The target is a HIT domain-containing protein from an Actinomycetes bacterium.

Target sequence: MTDSNLIGGAGMPDAWQRLWAPHRMSYLDGENRPLPGNDVECPFCKIVKLSDEDGLIVFRGKEAYVVMNLYPYNAGHLLTCTYRHVAELPDLSETERNEMLALTSHAMKVIRKVSNAVGFNIGINQGAVSGAGIAGHIHQHLVPRWAGDANFMPIIGKTKVIPQLLTESRAQLAAAWNQI

Starting binder sequence: MKNLSALPIVKEYEGKYYLEFHGKLKDDEGKEYFARVFFESDVEDKDLEEFVLKVKEEVKKIAEEHPPNFKEKVKELAEEEGMKLLGVSLTEN

Folding the sequences together gives this model.
């Protein structure tokens, strides 16, 4: 039975799509997917060794950083990740937890500055059963929302990566970050 | 504020591509708007990246050159490129 009496909109859990998200699992589980739990293969550990441009990093904090999601659920979808390869929220230090939230809060201001986003979904998927694509490295999602955003864009559609768009968006978000 | 390239996204669903662009425009009276533009296309996957980048630049050009006629010019662009215009949202800044 679905929870069809739930009121839709920003913050409504996308449970049937998030709990059943084969397109998201597929691109993370592709032919070249690294082994789970191996931090040598972890993309969040690898991208911090790249330039900000190549890693799509918007901002580097002291214990955490902000990166563009390569496969966004919605326009402007950002991730906040610790540098440390740690899987679960209780295993973070207090300063790591505080900075992840502070960076997420600042990212909201940045997205509102460059757009008219009116809402956000914020959350962490822990464990593969909860839809975490990289279960070994904690990452907090920030998904911007607009009124009527589901009317024209398919919710379960697969995001197509267009690298030049991501490169340009990263640069604009990074510049706006420093102006807030 | 940057032009309409700030937060684009492209999705595929049931063999079609859905293109969303964001940006800012100013009308002849100087009033600013946030614009969101949505297209549906059946362009082939091998041509997708070049096509999306072309459409982005054309929408940006329309926003810069024809702000009072933005909606009409975007609809003309969709017809010229064989796309369906799904929607245009203009929100006062």

All structures and binding effects described here are computed predictions, and none come from measurements.

## Trial 1: V10Y

If the binder takes on V10Y, its engagement with the target will likely be severely impaired. Binder V10, in the first strand, forms a backbone-to-backbone hydrogen bond with target K160 and rests against K160 and I162. The tyrosine variant cannot be placed reliably on the target, perhaps because the ring is too large for this spot. The starting design remains the current lead.

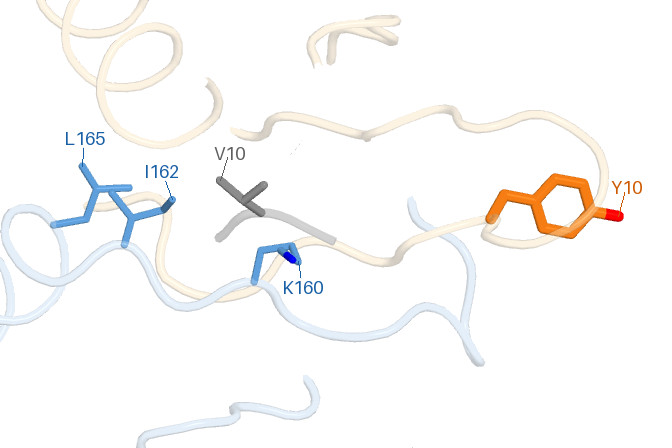
V10Y overlaid on the earlier pose near target K160, I162 and L165, with the old side chain gray, the new one orange and target residues blue. In every panel, a dashed line is a polar contact in that particular model; a bond that most other predictions lack is treated as absent in the text.

## Trial 2: L7F+K11E+Y18F

L7F+K11E+Y18F is predicted to weaken the interaction. Binder F7 retains the leucine's contacts in a largely hydrophobic pocket (target A75, G76, V114, W146 and L173) and adds I111 and S115. Binder F18 still meets target M153 and P154. E11, however, loses the lysine's hydrogen bonds to the backbone of target Y73 and P154. That loss may explain the result, although this trial cannot separate the mutations. None is kept.

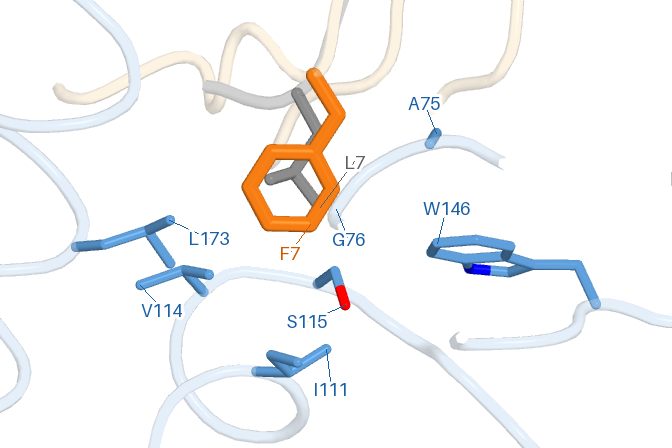
L7F among target A75, G76, I111, V114, S115, W146 and L173.

## Trial 3: A6S

The predicted affinity with A6S roughly equals that of the current lead. The backbone of binder A6 hydrogen-bonds to target S169 and Q172, whereas the serine bonds to the backbone of target V114. One polar attachment appears to substitute for another, and alanine stays.

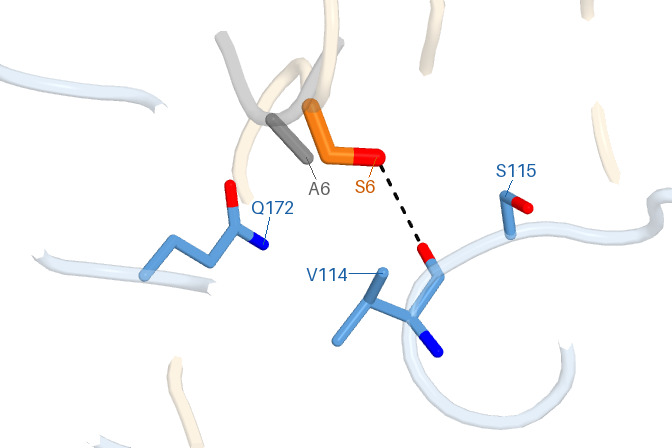
A6S with target V114, S115 and Q172.

## Trial 4: P8G

With P8G, the binder's engagement will likely be enhanced. Binder P8 leans on target L165, while glycine only grazes A75, L165 and S169. In the binder's first helix, V52 gains contact with target I162 and L53 loses L165. These contacts alone do not explain the gain, but removing proline's rigid ring may let the strand settle more comfortably. This variant becomes the current lead.

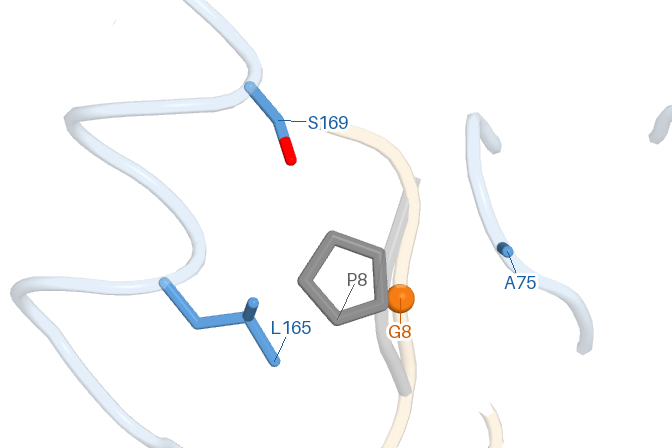
P8G with target A75, L165 and S169.

## Trial 5: E12D+L86Y+G87W

E12D+L86Y+G87W is predicted to weaken the interaction greatly. In the current lead, binder E12 pairs its backbone with target K158, while L86 in the fourth strand touches target F152 and G87 just brushes it. The variant yields no dependable bound structure. Adjacent new aromatics might crowd F152, or aspartate, a poor strand former, might disturb the pairing. The mutations are discarded.

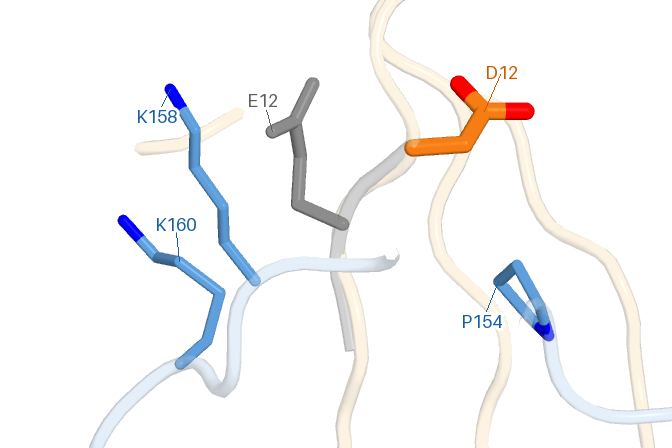
E12D overlaid on the earlier pose near target P154, K158 and K160.

## Trial 6: A6S

On the glycine-containing lead, the computed affinity with A6S is again about unchanged. This time binder S6 preserves the backbone hydrogen bonds to target S169 and Q172, and its side chain lies near E168. Bonds made through the backbone are available to either residue, which may explain the tie. The mutation is not adopted here.

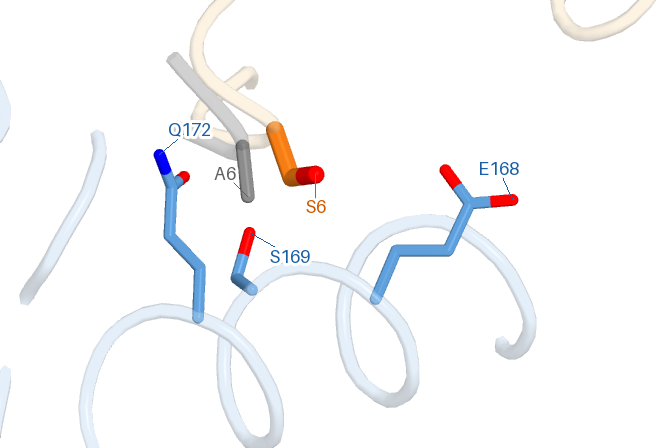
A6S with target E168, S169 and Q172.

## Trial 7: L7M

If the binder takes on L7M, its engagement will likely be preserved. Binder L7 contacts target G76, V114, W146 and L173. Methionine keeps W146 and exchanges the others for A75 and S115. The pocket seems to accept a flexible hydrophobic side chain in a different arrangement, without benefit, so leucine remains.

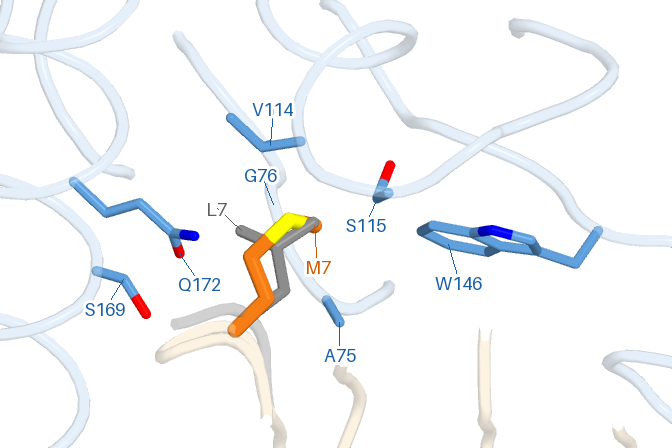
L7M among target A75, G76, V114, S115 and W146.

## Trial 8: A6S+I9V+G23Y

A6S+I9V+G23Y is predicted to strengthen the interaction. Binder V9 touches target P72, N74 and A75, as isoleucine does. Binder S6 keeps the backbone bond to target Q172 but not to S169, and neighboring S5 gains contact with target V114. Binder position 23, in the second strand, makes no persistent target contact as either residue.

Valine and tyrosine both suit strands, so the gain might arise within the binder's own sheet. A6S alone is neutral, and neither other mutation is isolated, so the credit belongs to the combination. All three enter the current lead.

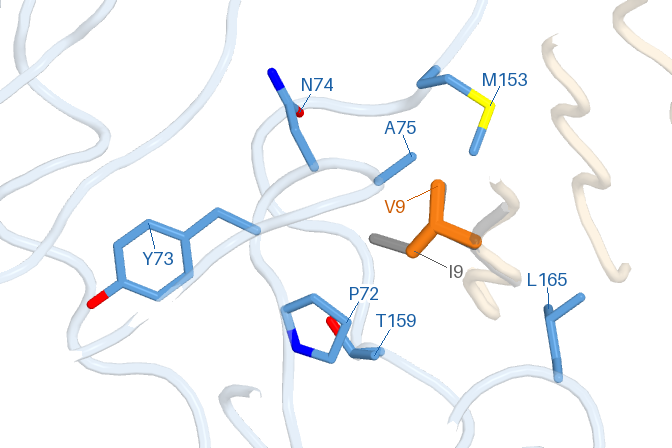
I9V with target P72, Y73, N74 and A75.

## Trial 9: L7M

In the new background, the modelled affinity with L7M about matches that of the current lead. Binder M7 holds on to target W146 and trades V114, S169 and L173 for A75 and G76. Hydrophobic character again appears to matter more than the exact contacts. Leucine is retained.

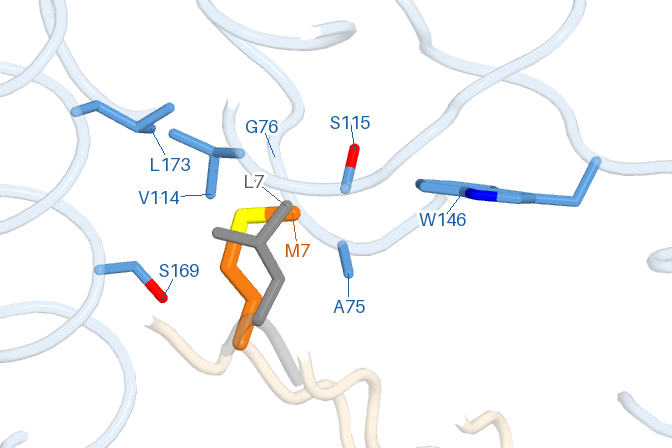
L7M among target A75, G76, V114, W146, S169 and L173.

## Trial 10: K11E

With K11E, engagement will likely be impaired. Binder K11 hydrogen-bonds to the backbone of target Y73 and lies against Y73, M153 and K158. Glutamate keeps M153 and K158 but loses Y73 entirely. Lysine's amino group can donate a hydrogen bond to a backbone carbonyl, which a carboxylate cannot do. This probably accounts for the decline and may also contribute in trial 2. Lysine stays.

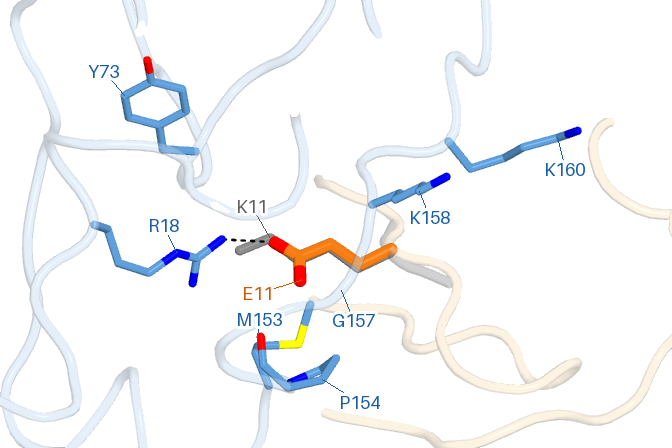
K11E with target Y73, M153, P154 and K158.

## Trial 11: V9P+Y18F+E20W

V9P+Y18F+E20W is predicted to weaken the interaction sharply. Binder P9 loses target P72, and F18 loses M153 while keeping P154. Binder W20, in the second strand, adds target N74 and D149 to the glutamate's M153 contact, yet the design fares worse. Proline could distort the first strand, or tryptophan could crowd the interface, and the trial does not distinguish these possibilities. The current lead stands.

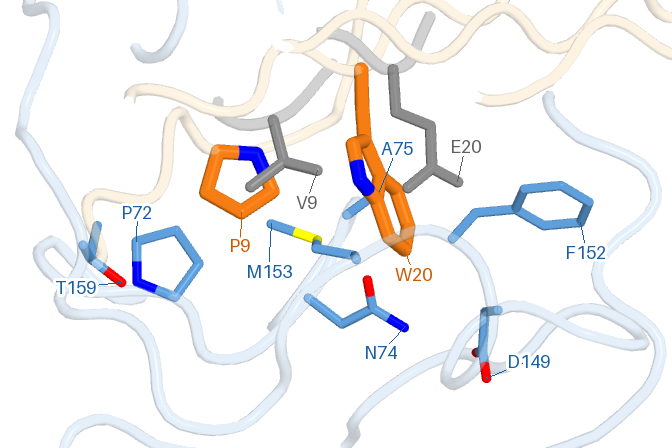
V9P and E20W with target P72, N74, A75, D149 and M153.

## Trial 12: Y17R+Y18V+E20P

The predicted affinity with Y17R+Y18V+E20P falls far below that of the current lead. Binder Y17 lies against target K160, a contact that arginine does not sustain, possibly because like charges repel. Binder V18 reaches target M153 but no longer P154. Binder P20 still touches M153, although proline lacks the backbone NH used in sheet bonding. Lost aromatic surface and a disturbed second strand are both plausible causes. None is carried forward.

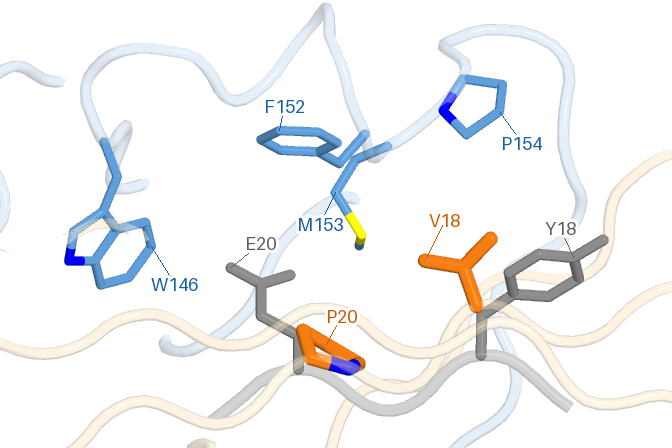
Y18V and E20P with target W146, F152, M153 and P154.

## Trial 13: L7R+G8A+D45E

If the binder takes on L7R+G8A+D45E, its engagement will likely be strongly impaired. Binder R7 hydrogen-bonds to the backbone of target V114 but gives up the leucine's contacts with W146, S169 and L173. Binder A8 touches target L165, and E45 preserves the aspartate's salt bridge to target K160. A charge at the hydrophobic pocket is the most plausible liability, though it is not tested alone. The set is dropped.

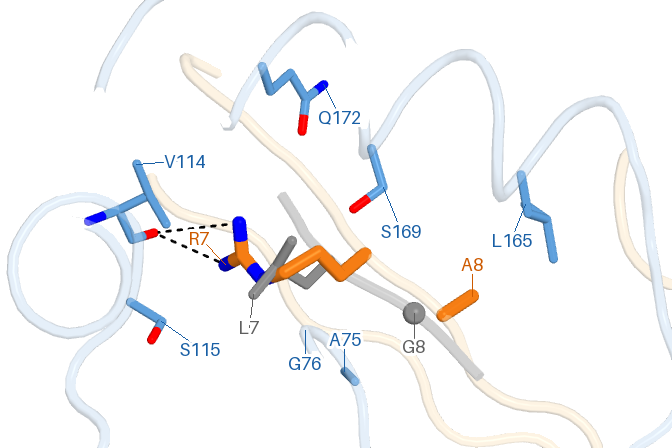
L7R and G8A with target A75, V114, L165 and S169.

## Trial 14: K11D+E20I+K24E

K11D+E20I+K24E is predicted to weaken the interaction greatly. Binder D11 retains only target M153, losing K158 and the Y73 hydrogen bond. Binder I20 touches M153 as glutamate does. Binder E24 replaces the lysine's hydrogen bond to the backbone of target K113 with a salt bridge to that residue. The new ion pair does not rescue the design, and the losses at position 11 echo trial 10. The current lead is unchanged.

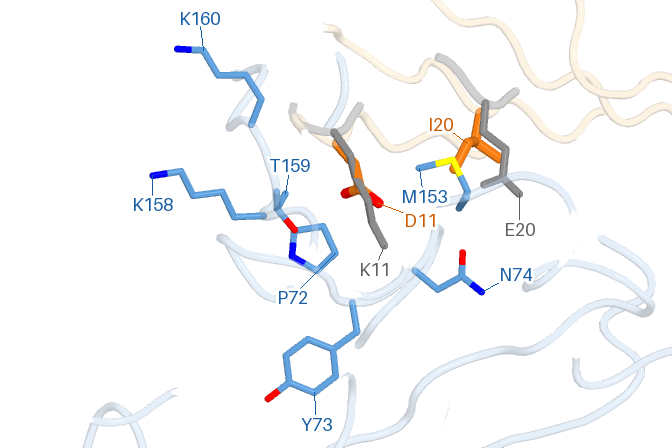
K11D and E20I with target Y73, N74, M153 and K158.

## Trial 15: L53N

The expected affinity with L53N is about level with that of the current lead. Binder position 53, in the first helix, touches target Q164 as either leucine or asparagine. Nearby, binder E49 shifts from target I162 and Q164 to P163. With a polar neighbor, position 53 apparently has no strict need for a hydrophobic residue. Leucine is kept.

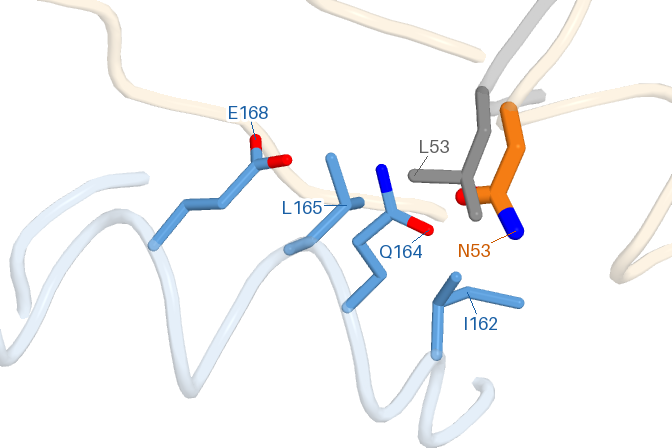
L53N with target I162, Q164, L165 and E168.

## Trial 16: K11D

With K11D alone, engagement will likely be severely impaired. Binder D11 again loses target Y73 and K158, leaving only M153. Like glutamate, aspartate cannot donate the lysine's hydrogen bond, and its shorter reach may explain the larger penalty. This mutation suffices to produce a decline of the kind seen in trial 14, and it is not kept.

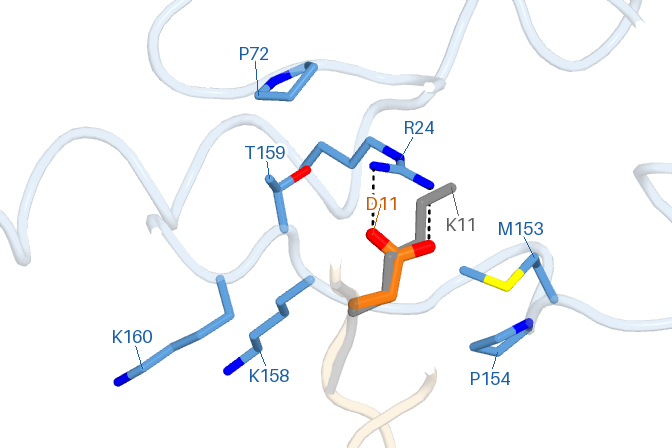
K11D with target P72, M153, P154 and K158.

## Trial 17: L53M

L53M is predicted to leave the interaction essentially as it is. Binder M53 extends beyond the leucine's contact with target Q164 to reach L165 and E168. The wider contact brings no clear benefit, consistent with a permissive position. The current lead stays.

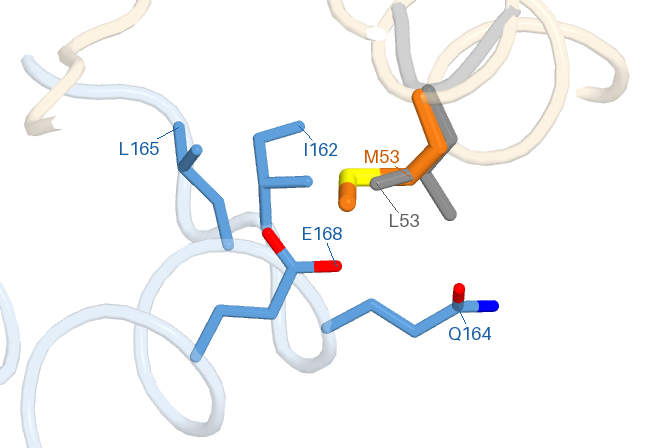
L53M with target Q164, L165 and E168.

## Trial 18: R36Q

The computed affinity with R36Q is close to that of the current lead. Binder R36, in the third strand, rests on target W146 and hydrogen-bonds to the backbone of A147. Glutamine only skims both, while binder F38 gains contact with target D149. Either the arginine contributes little or the new contact compensates. R36 is retained.

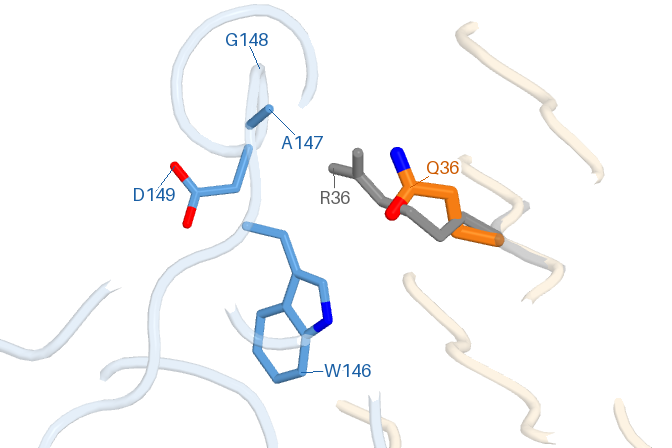
R36Q with target W146, A147, G148 and D149.

## The best design

The best design comes from trial 8 and carries A6S+P8G+I9V+G23Y. It is predicted to bind far better than the starting design, with a confidently modelled interface.

Final binder sequence: MKNLSSLGVVKEYEGKYYLEFHYKLKDDEGKEYFARVFFESDVEDKDLEEFVLKVKEEVKKIAEEHPPNFKEKVKELAEEEGMKLLGVSLTEN

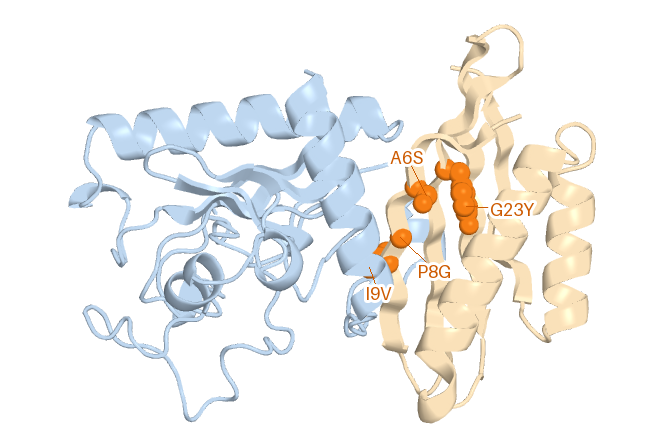
The final complex, with the target pale blue, the binder pale orange and side chains that differ from the start shown as orange spheres.

## What the target wants from a binder

The predictions favor a first strand that pairs with target K158 and K160 through the backbone of binder positions 12 and 10. Position 10 suits compact valine and does not tolerate tyrosine. Position 11 favors lysine, a long hydrogen-bond donor that reaches the backbone of target Y73. Acidic residues there should be avoided, especially aspartate.

Binder position 7 favors leucine or methionine in the pocket beside target W146. Glycine outperforms proline at position 8, and S6, V9 and Y23 are favored as a set.

The modelled interface also uses binder Y13, Y18, F38 and L86 against the target's F152 to G157 stretch, L48 and V52 against target I162, and salt bridges from binder D45 and K56 to target K160 and E168. These contributions are not tested individually. Binder positions 6, 36 and 53 tolerate the substitutions tried.

Arginine at position 7, prolines at 9 or 20, and large aromatics at 20, 86 or 87 occur only in strongly disfavored combinations, so they warrant caution without being individually implicated. Throughout, the predictions do not reward added contacts for their own sake.